Client: What is the target, and where is its site?

Consultant: It is a HicA-family addiction module toxin from Pirellulaceae. The site spans several strands and an adjoining helix. All structures and outcomes here are computed predictions, with no assay behind them.

Client: The target sequence is: MGNQPQLPAREVIRKLKTFGFEKDRQKGSHVVMRNDSTGRSVTIPDHGNKPIRKGTLNSILRQSGVDPDAFWNA

Our starting minibinder is: MNEKEIFEFFLSLSEEERIELVREARRRFGDKFGNKNDFDLIVTALLADPEDAKEMFKMIPVKGDDEKELKKFYELAKKVRNQ

Folding the sequences together gives this model.
Amino acid sequence: MGNQPQLPAREVIRKLKTFGFEKDRQKGSHVVMRNDSTGRSVTIPDHGNKPIRKGTLNSILRQSGVDPDAFWNA
Amino acid sequence: MNEKEIFEFFLSLSEEERIELVREARRRFGDKFGNKNDFDLIVTALLADPEDAKEMFKMIPVKGDDEKELKKFYELAKKVRNQ
């Protein structure tokens, strides 16, 4: 809480991969990632260097099941 | 009612209504019902910023059992709105 660096989609994707997420599919600017070990999926809007909006990132993290501190330190 | 109309209804919900919908959906359906991917994707979009949610809903494939689950969310959303 209070750690709000602006992260583009490629950084969110990179970090989620360290927790077992892999790209499941992509349609246009949106990437779906799935962790087969947990069965969780999230959608990540990829608009290049534009950071993901805070509320959207928070929703992605919540649904990913990844510990927030672990995610930010990955 | 088609999935586009359902997603537009979800987009019409206030933030508080979306939070309550997710809470009630978890209580009634659990975290993983039907196709696990679509449940998580629906919740992710519901709690995302509105500017992103519309595009995120488009990523959800709605077919077979996933269609049944989407309709369950829709019926619950109507109950939440009417409260």
């Amino acid at each position: 809480m209070g750690n709000q660096p602006q992260l583009p989609a490629r950084e969110v994707i990179r970090k989620l991969k360290t927790f077992g997420f892999e790209k499941d599919r992509q349609k246009g600017s949106h990437v779906v990632m799935r962790n087969d070990s947990t069965g969780r999926s999230v959608t990540i809007p990829d608009h290049g260097n534009k950071p993901i909006r805070k509320g959207t990132l928070n929703s992605i993290l919540r649904q990913s099941g990844v510990d927030p501190d672990a995610f930010w330190n990955a | 009612m088609n999935e586009k109309e359902i997603f537009e209804f979800f987009l019409s919900l206030s933030e508080e209504e979306r939070i309550e919908l997710v809470r009630e959906a978890r209580r009634r359906f659990g975290d993983k019902f039907g196709n696990k991917n679509d449940f998580d994707l629906i919740v992710t979009a519901l709690l995302a910023d509105p500017e992103d949610a519309k595009e995120m809903f488009k990523m959800i494939p709605v077919k077979g059992d996933d269609e049944k689950e989407l309709k369950k969310f829709y019926e619950l959303a109507k109950k939440v709105r009417n409260q």

How do they meet?

Consultant: The binder's helix 3, the following loop and helix 4 make most of the contact. They cover target strand residues such as Val32, Ser41 and Thr43, and the stretch from Arg53 to Gln63.

Client: What does A48L+E55K+M56K do?

Consultant: The predicted effect is strongly negative. Binder Ala48 and Met56 originally rest against target Thr56, and Glu55 against target His30. This candidate has no reliable pose, so crowding or added positive charge is only a guess. The starting design remains the current lead.

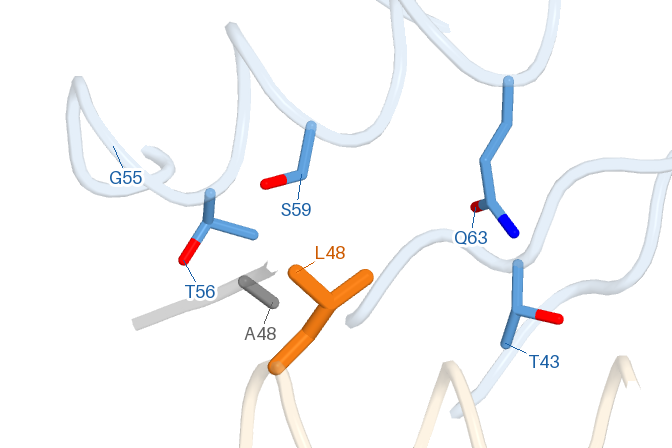
A48L near target Gly55, Thr56 and Ser59, with the old side chain gray, the new one orange and target residues blue. Each close-up shows one of several predicted models, with close polar atoms joined by dashes; some don't hold up in repeat predictions, and the text doesn't count them.

Client: And D49E?

Consultant: The modelled interaction gets stronger, making this the current lead. In the binder's loop, Glu49 gives up a hydrogen bond to the backbone of target Thr56 but now packs against that residue, while still bonding to target Gly55. The longer side chain may fit better beside this positively charged stretch.

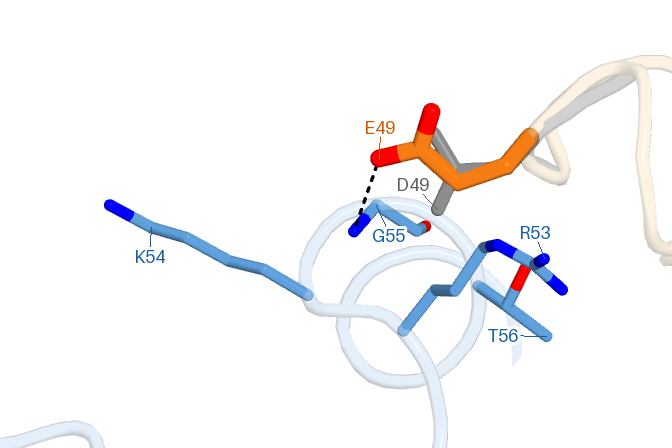
D49E with target Arg53, Gly55 and Thr56.

Client: How does E51M+D52E+M59F fare?

Consultant: It scores far below the current lead, and its placement is uncertain. In the lead, binder Glu51 touches target Arg53, Asp52 forms a salt bridge with it, and Met59 lies against target Lys27 and His30. Any of these could be disturbed.

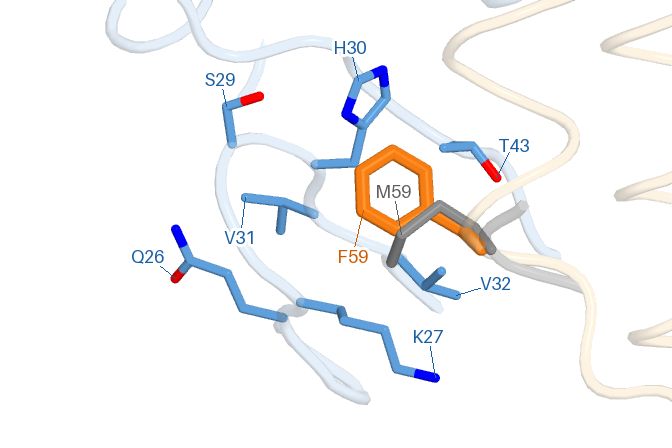
M59F overlaid on the lead's pose, near target Lys27, His30 and Val32.

Client: What about V43L+L47G?

Consultant: The calculation favors it, and both helix 3 replacements carry forward. Binder Leu43 meets target Gln63 as valine does, and position 47 only grazes target Ser59 and Arg62 either way. Less bulk there might let the helix settle, but the contacts show no clear gain.

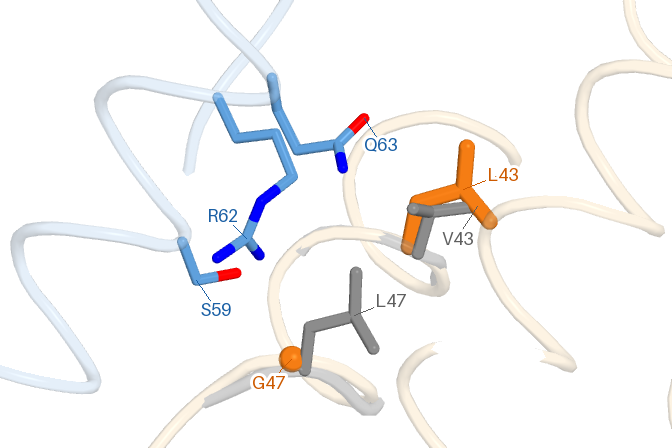
V43L+L47G with target Ser59, Arg62 and Gln63.

Client: What happens with V22A+N37E+K71E?

Consultant: The predicted effect is positive, so this becomes the current lead. Binder position 37 trades hydrogen bonds to target Asp24 and Ser41 for a salt bridge with target Arg25, despite Asp24's like charge. Binder Ala22 still brushes target Gln63, Glu71 makes no lasting contact, and Ile19 gains packing against target Arg62. The salt bridge plausibly helps, though no replacement is isolated.

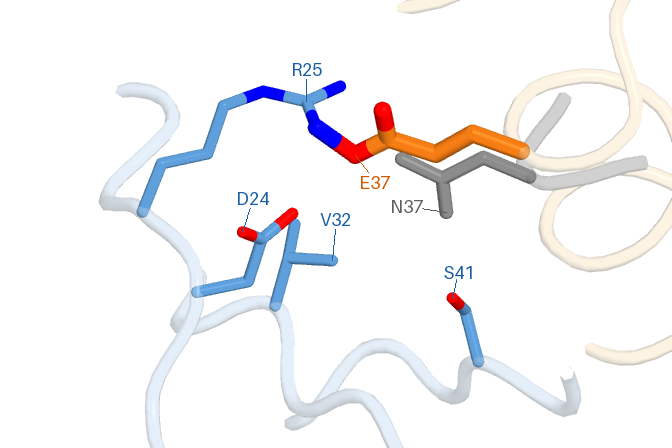
N37E among target Asp24, Arg25, Val32 and Ser41.

Client: And I19M+A48F+M56K?

Consultant: The calculation strongly disfavors it and finds no dependable pose. In the lead, binder Ile19 touches target Arg62, Ala48 touches target Thr56, and Met56 touches target His30 and Pro45. A large ring or a charge may be hard to accommodate there.

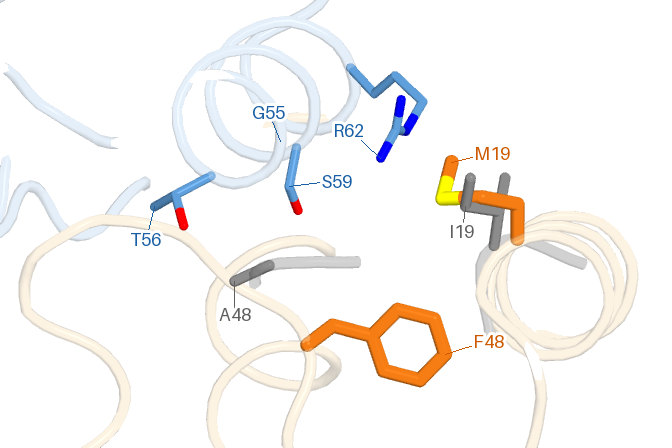
I19M+A48F overlaid on the lead's pose, near target Thr56, Ser59 and Arg62.

Client: What does E69V do?

Consultant: It scores above the current lead and takes its place. Neither side chain at this helix 5 position steadily touches the target. Elsewhere, binder Glu37 and Asp38 gain salt bridges with target Lys27, while binder Met56 leaves target His30. Any benefit is presumably indirect.

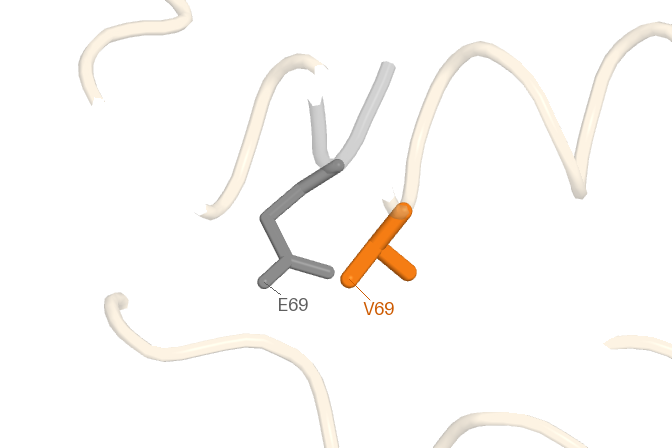
E69V, with no target residue close enough to show.

Client: How about D40W?

Consultant: The modelled interaction gets weaker. Binder Asp40, in helix 3, hydrogen-bonds to the backbone of target Ser41. Tryptophan adds packing against target Arg40 and Gln63 but loses that bond, and binder Glu37 parts from target Lys27. Extra surface apparently cannot replace these polar contacts.

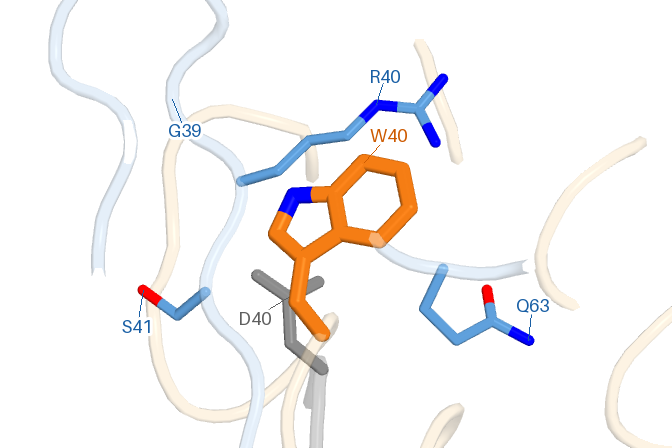
D40W beside target Arg40, Ser41 and Gln63.

Client: And D38Q+D40S+L43I?

Consultant: It is computed to be highly unfavorable. Neutral Gln38 loses the binder's salt bridge from that position to target Lys27. Binder Ser40 bonds to target Gln63 instead of the Ser41 backbone, while Ile43 keeps leucine's contact. Removing acids near a basic surface is a likely cost.

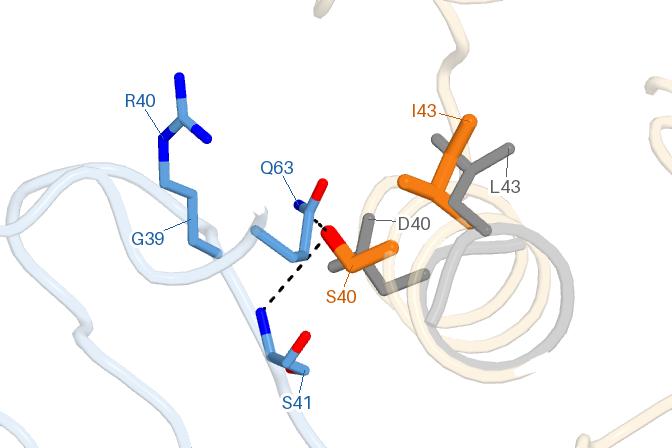
D40S+L43I with target Arg40, Ser41 and Gln63.

Client: What comes of T44A+A48I?

Consultant: It falls far below the current lead, without a trustworthy pose. Binder Thr44 normally nestles against target Ser59 and Ile60. Alanine would offer less packing, while branched Ile48 might crowd target Thr56, but their effects cannot be separated.

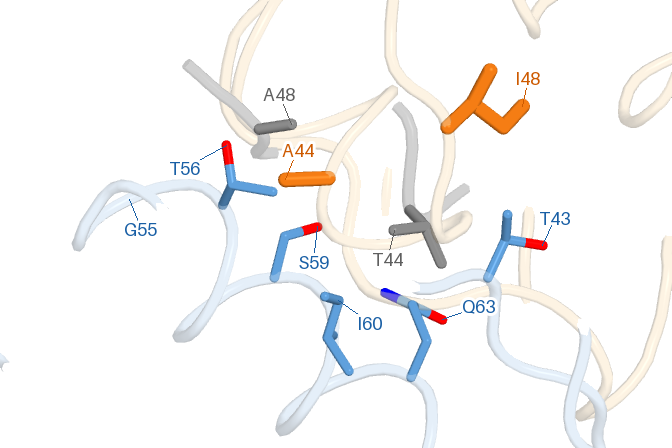
T44A+A48I overlaid on the lead's pose, near target Thr56, Ser59 and Ile60.

Client: What about E37L+E49N+E55M?

Consultant: The predicted effect is large and negative. Binder Leu37 touches target Arg25 and Lys27 but cannot form salt bridges. Binder Asn49 adds hydrogen bonding to target Thr56, and Met55 loses a faint touch on target His30. Each replacement removes a negative charge, which may outweigh the added bonding.

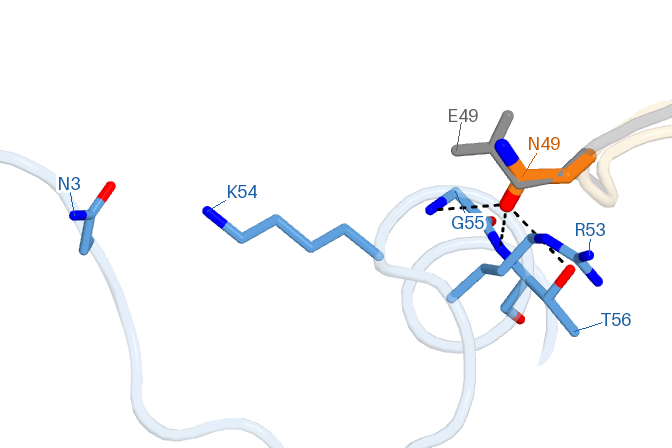
E49N with target Arg53, Gly55 and Thr56.

Client: How does I19Y+D38E+A48L do?

Consultant: It is heavily disfavored by the calculation, which cannot place it with confidence. It alters the binder's contacts with target Arg62, Lys27 and Thr56, respectively. Enlarging binder Ala48 again accompanies a lost pose, suggesting limited room, though it never changes alone.

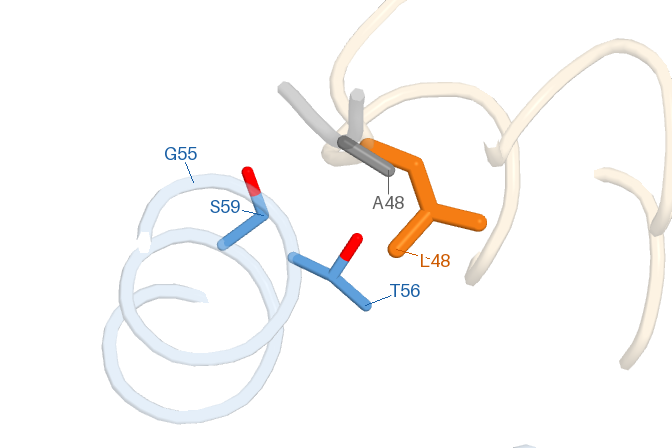
A48L near target Gly55, Thr56 and Ser59.

Client: And D40P+M56Q?

Consultant: The modelled interaction gets much weaker, and no reliable pose emerges. Proline removes the binder carboxylate that bonds to target Ser41 and could distort helix 3. Glutamine puts a polar group where binder Met56 meets target Pro45. Either could be responsible.

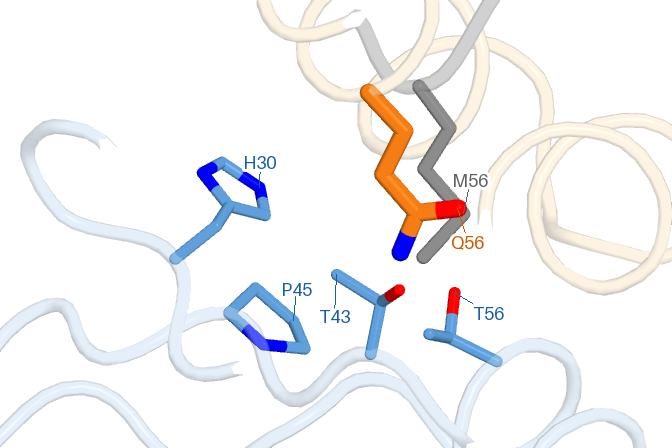
M56Q near target His30, Thr43 and Pro45.

Client: What does A22G do?

Consultant: It scores far below the current lead. Binder Ala22 only brushes target Gln63, and glycine loses that touch. Binder Ile19 and Arg26 also stop packing against target Arg62 and Arg40, respectively. Glycine's flexibility may loosen helix 2, which carries these residues.

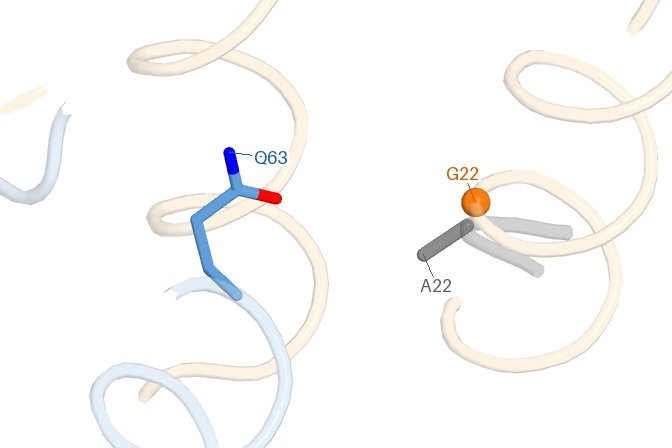
A22G near target Gln63.

Client: How about D40K?

Consultant: This is computed to be unfavorable. Binder Lys40 still touches target Ser41 but loses the backbone hydrogen bond and brings positive charge near target Arg34. Binder Asp38's salt bridge also disappears. As with tryptophan, the missing carboxylate may be the cost.

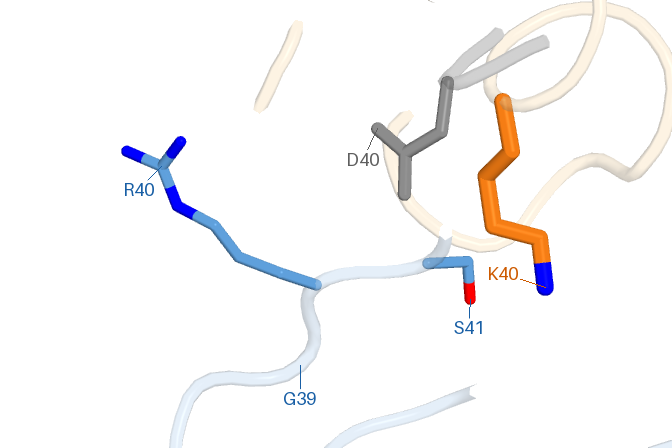
D40K beside target Gly39, Arg40 and Ser41.

Client: And G47Y?

Consultant: The predicted effect is sharply negative. Binder Tyr47 presses on target Ser59 and Arg62, which glycine hardly reaches, but binder Thr44 and Ile19 lose their packing on those same residues. The ring may displace better contacts, consistent with the earlier gain when Leu47 is removed.

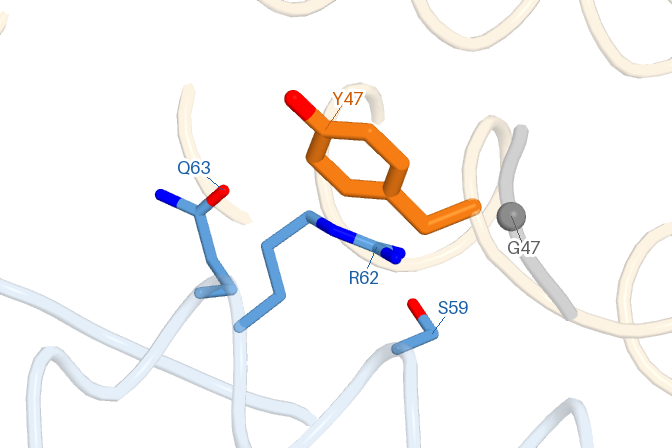
G47Y with target Ser59, Arg62 and Gln63.

Client: What happens with E37Q+T44S?

Consultant: The calculation disfavors it by a wide margin. Binder Gln37 has glutamate's shape without its charge, and the salt bridges to target Arg25 and Lys27 vanish. Binder Ser44 lacks threonine's methyl group and loses the close fit against target Ser59 and Ile60. Both losses may contribute.

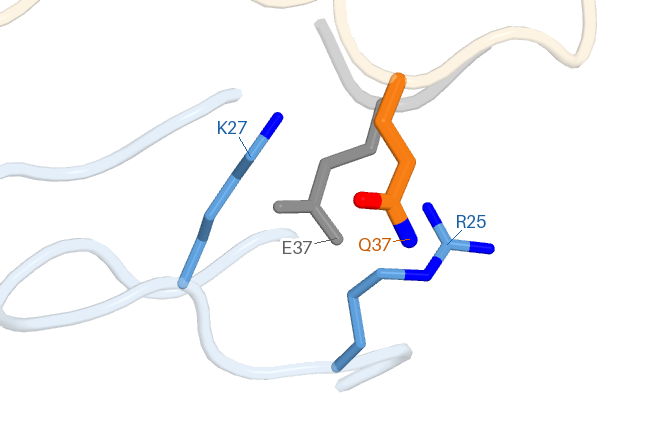
E37Q near target Arg25 and Lys27, with the earlier binder overlaid on the new pose.

Client: What about L43I+E55M?

Consultant: The modelled interaction weakens. Binder Ile43 only skims target Gln63, where leucine packs against it, and Met55 stays as marginal at target His30 as glutamate. Altered branching or lost charge could explain the drop.

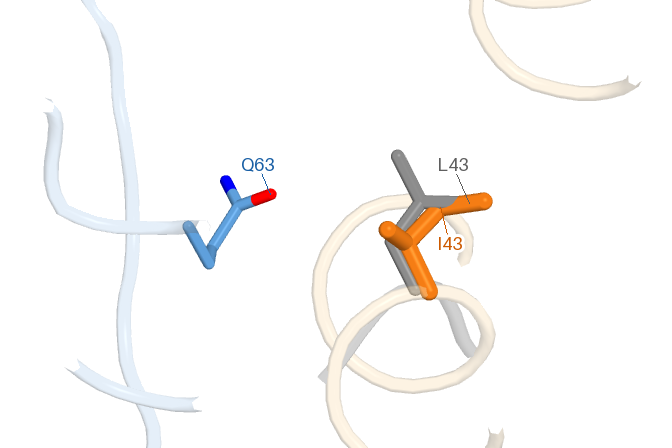
L43I beside target Gln63.

Client: Which design comes out best overall?

Consultant: The one carrying V22A+N37E+V43L+L47G+D49E+E69V+K71E. It scores far above the start, with a confidently predicted interface, though real binding is unknown.

Its sequence is: MNEKEIFEFFLSLSEEERIELAREARRRFGDKFGNKEDFDLILTALGAEPEDAKEMFKMIPVKGDDEKVLEKFYELAKKVRNQ

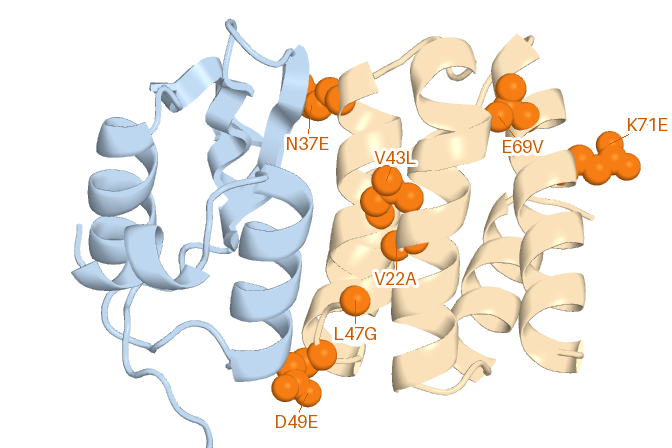
The final complex, with the target pale blue, the binder pale orange and side chains changed from the start as orange spheres.

Client: What does this target want from a binder?

Consultant: The predictions favor acids facing its basic patches: binder Glu37 and Asp38 by target Arg25 and Lys27, and binder Glu49 and Asp52 by target Arg53. They also favor binder Asp40 bonding to the backbone of target Ser41.

Around these, they favor modest, close-fitting side chains. Binder Thr44 sits against target Ser59 and Ile60, Leu43 against target Gln63, Ala48 against target Thr56, Met56 against target Pro45, and Met59 against target Lys27 and His30.

Single replacements argue against tyrosine at binder position 47, glycine at 22, and tryptophan or lysine at 40. Less directly, combined replacements argue against enlarging 48, shrinking 44, making 56 polar or neutralizing the interface acids.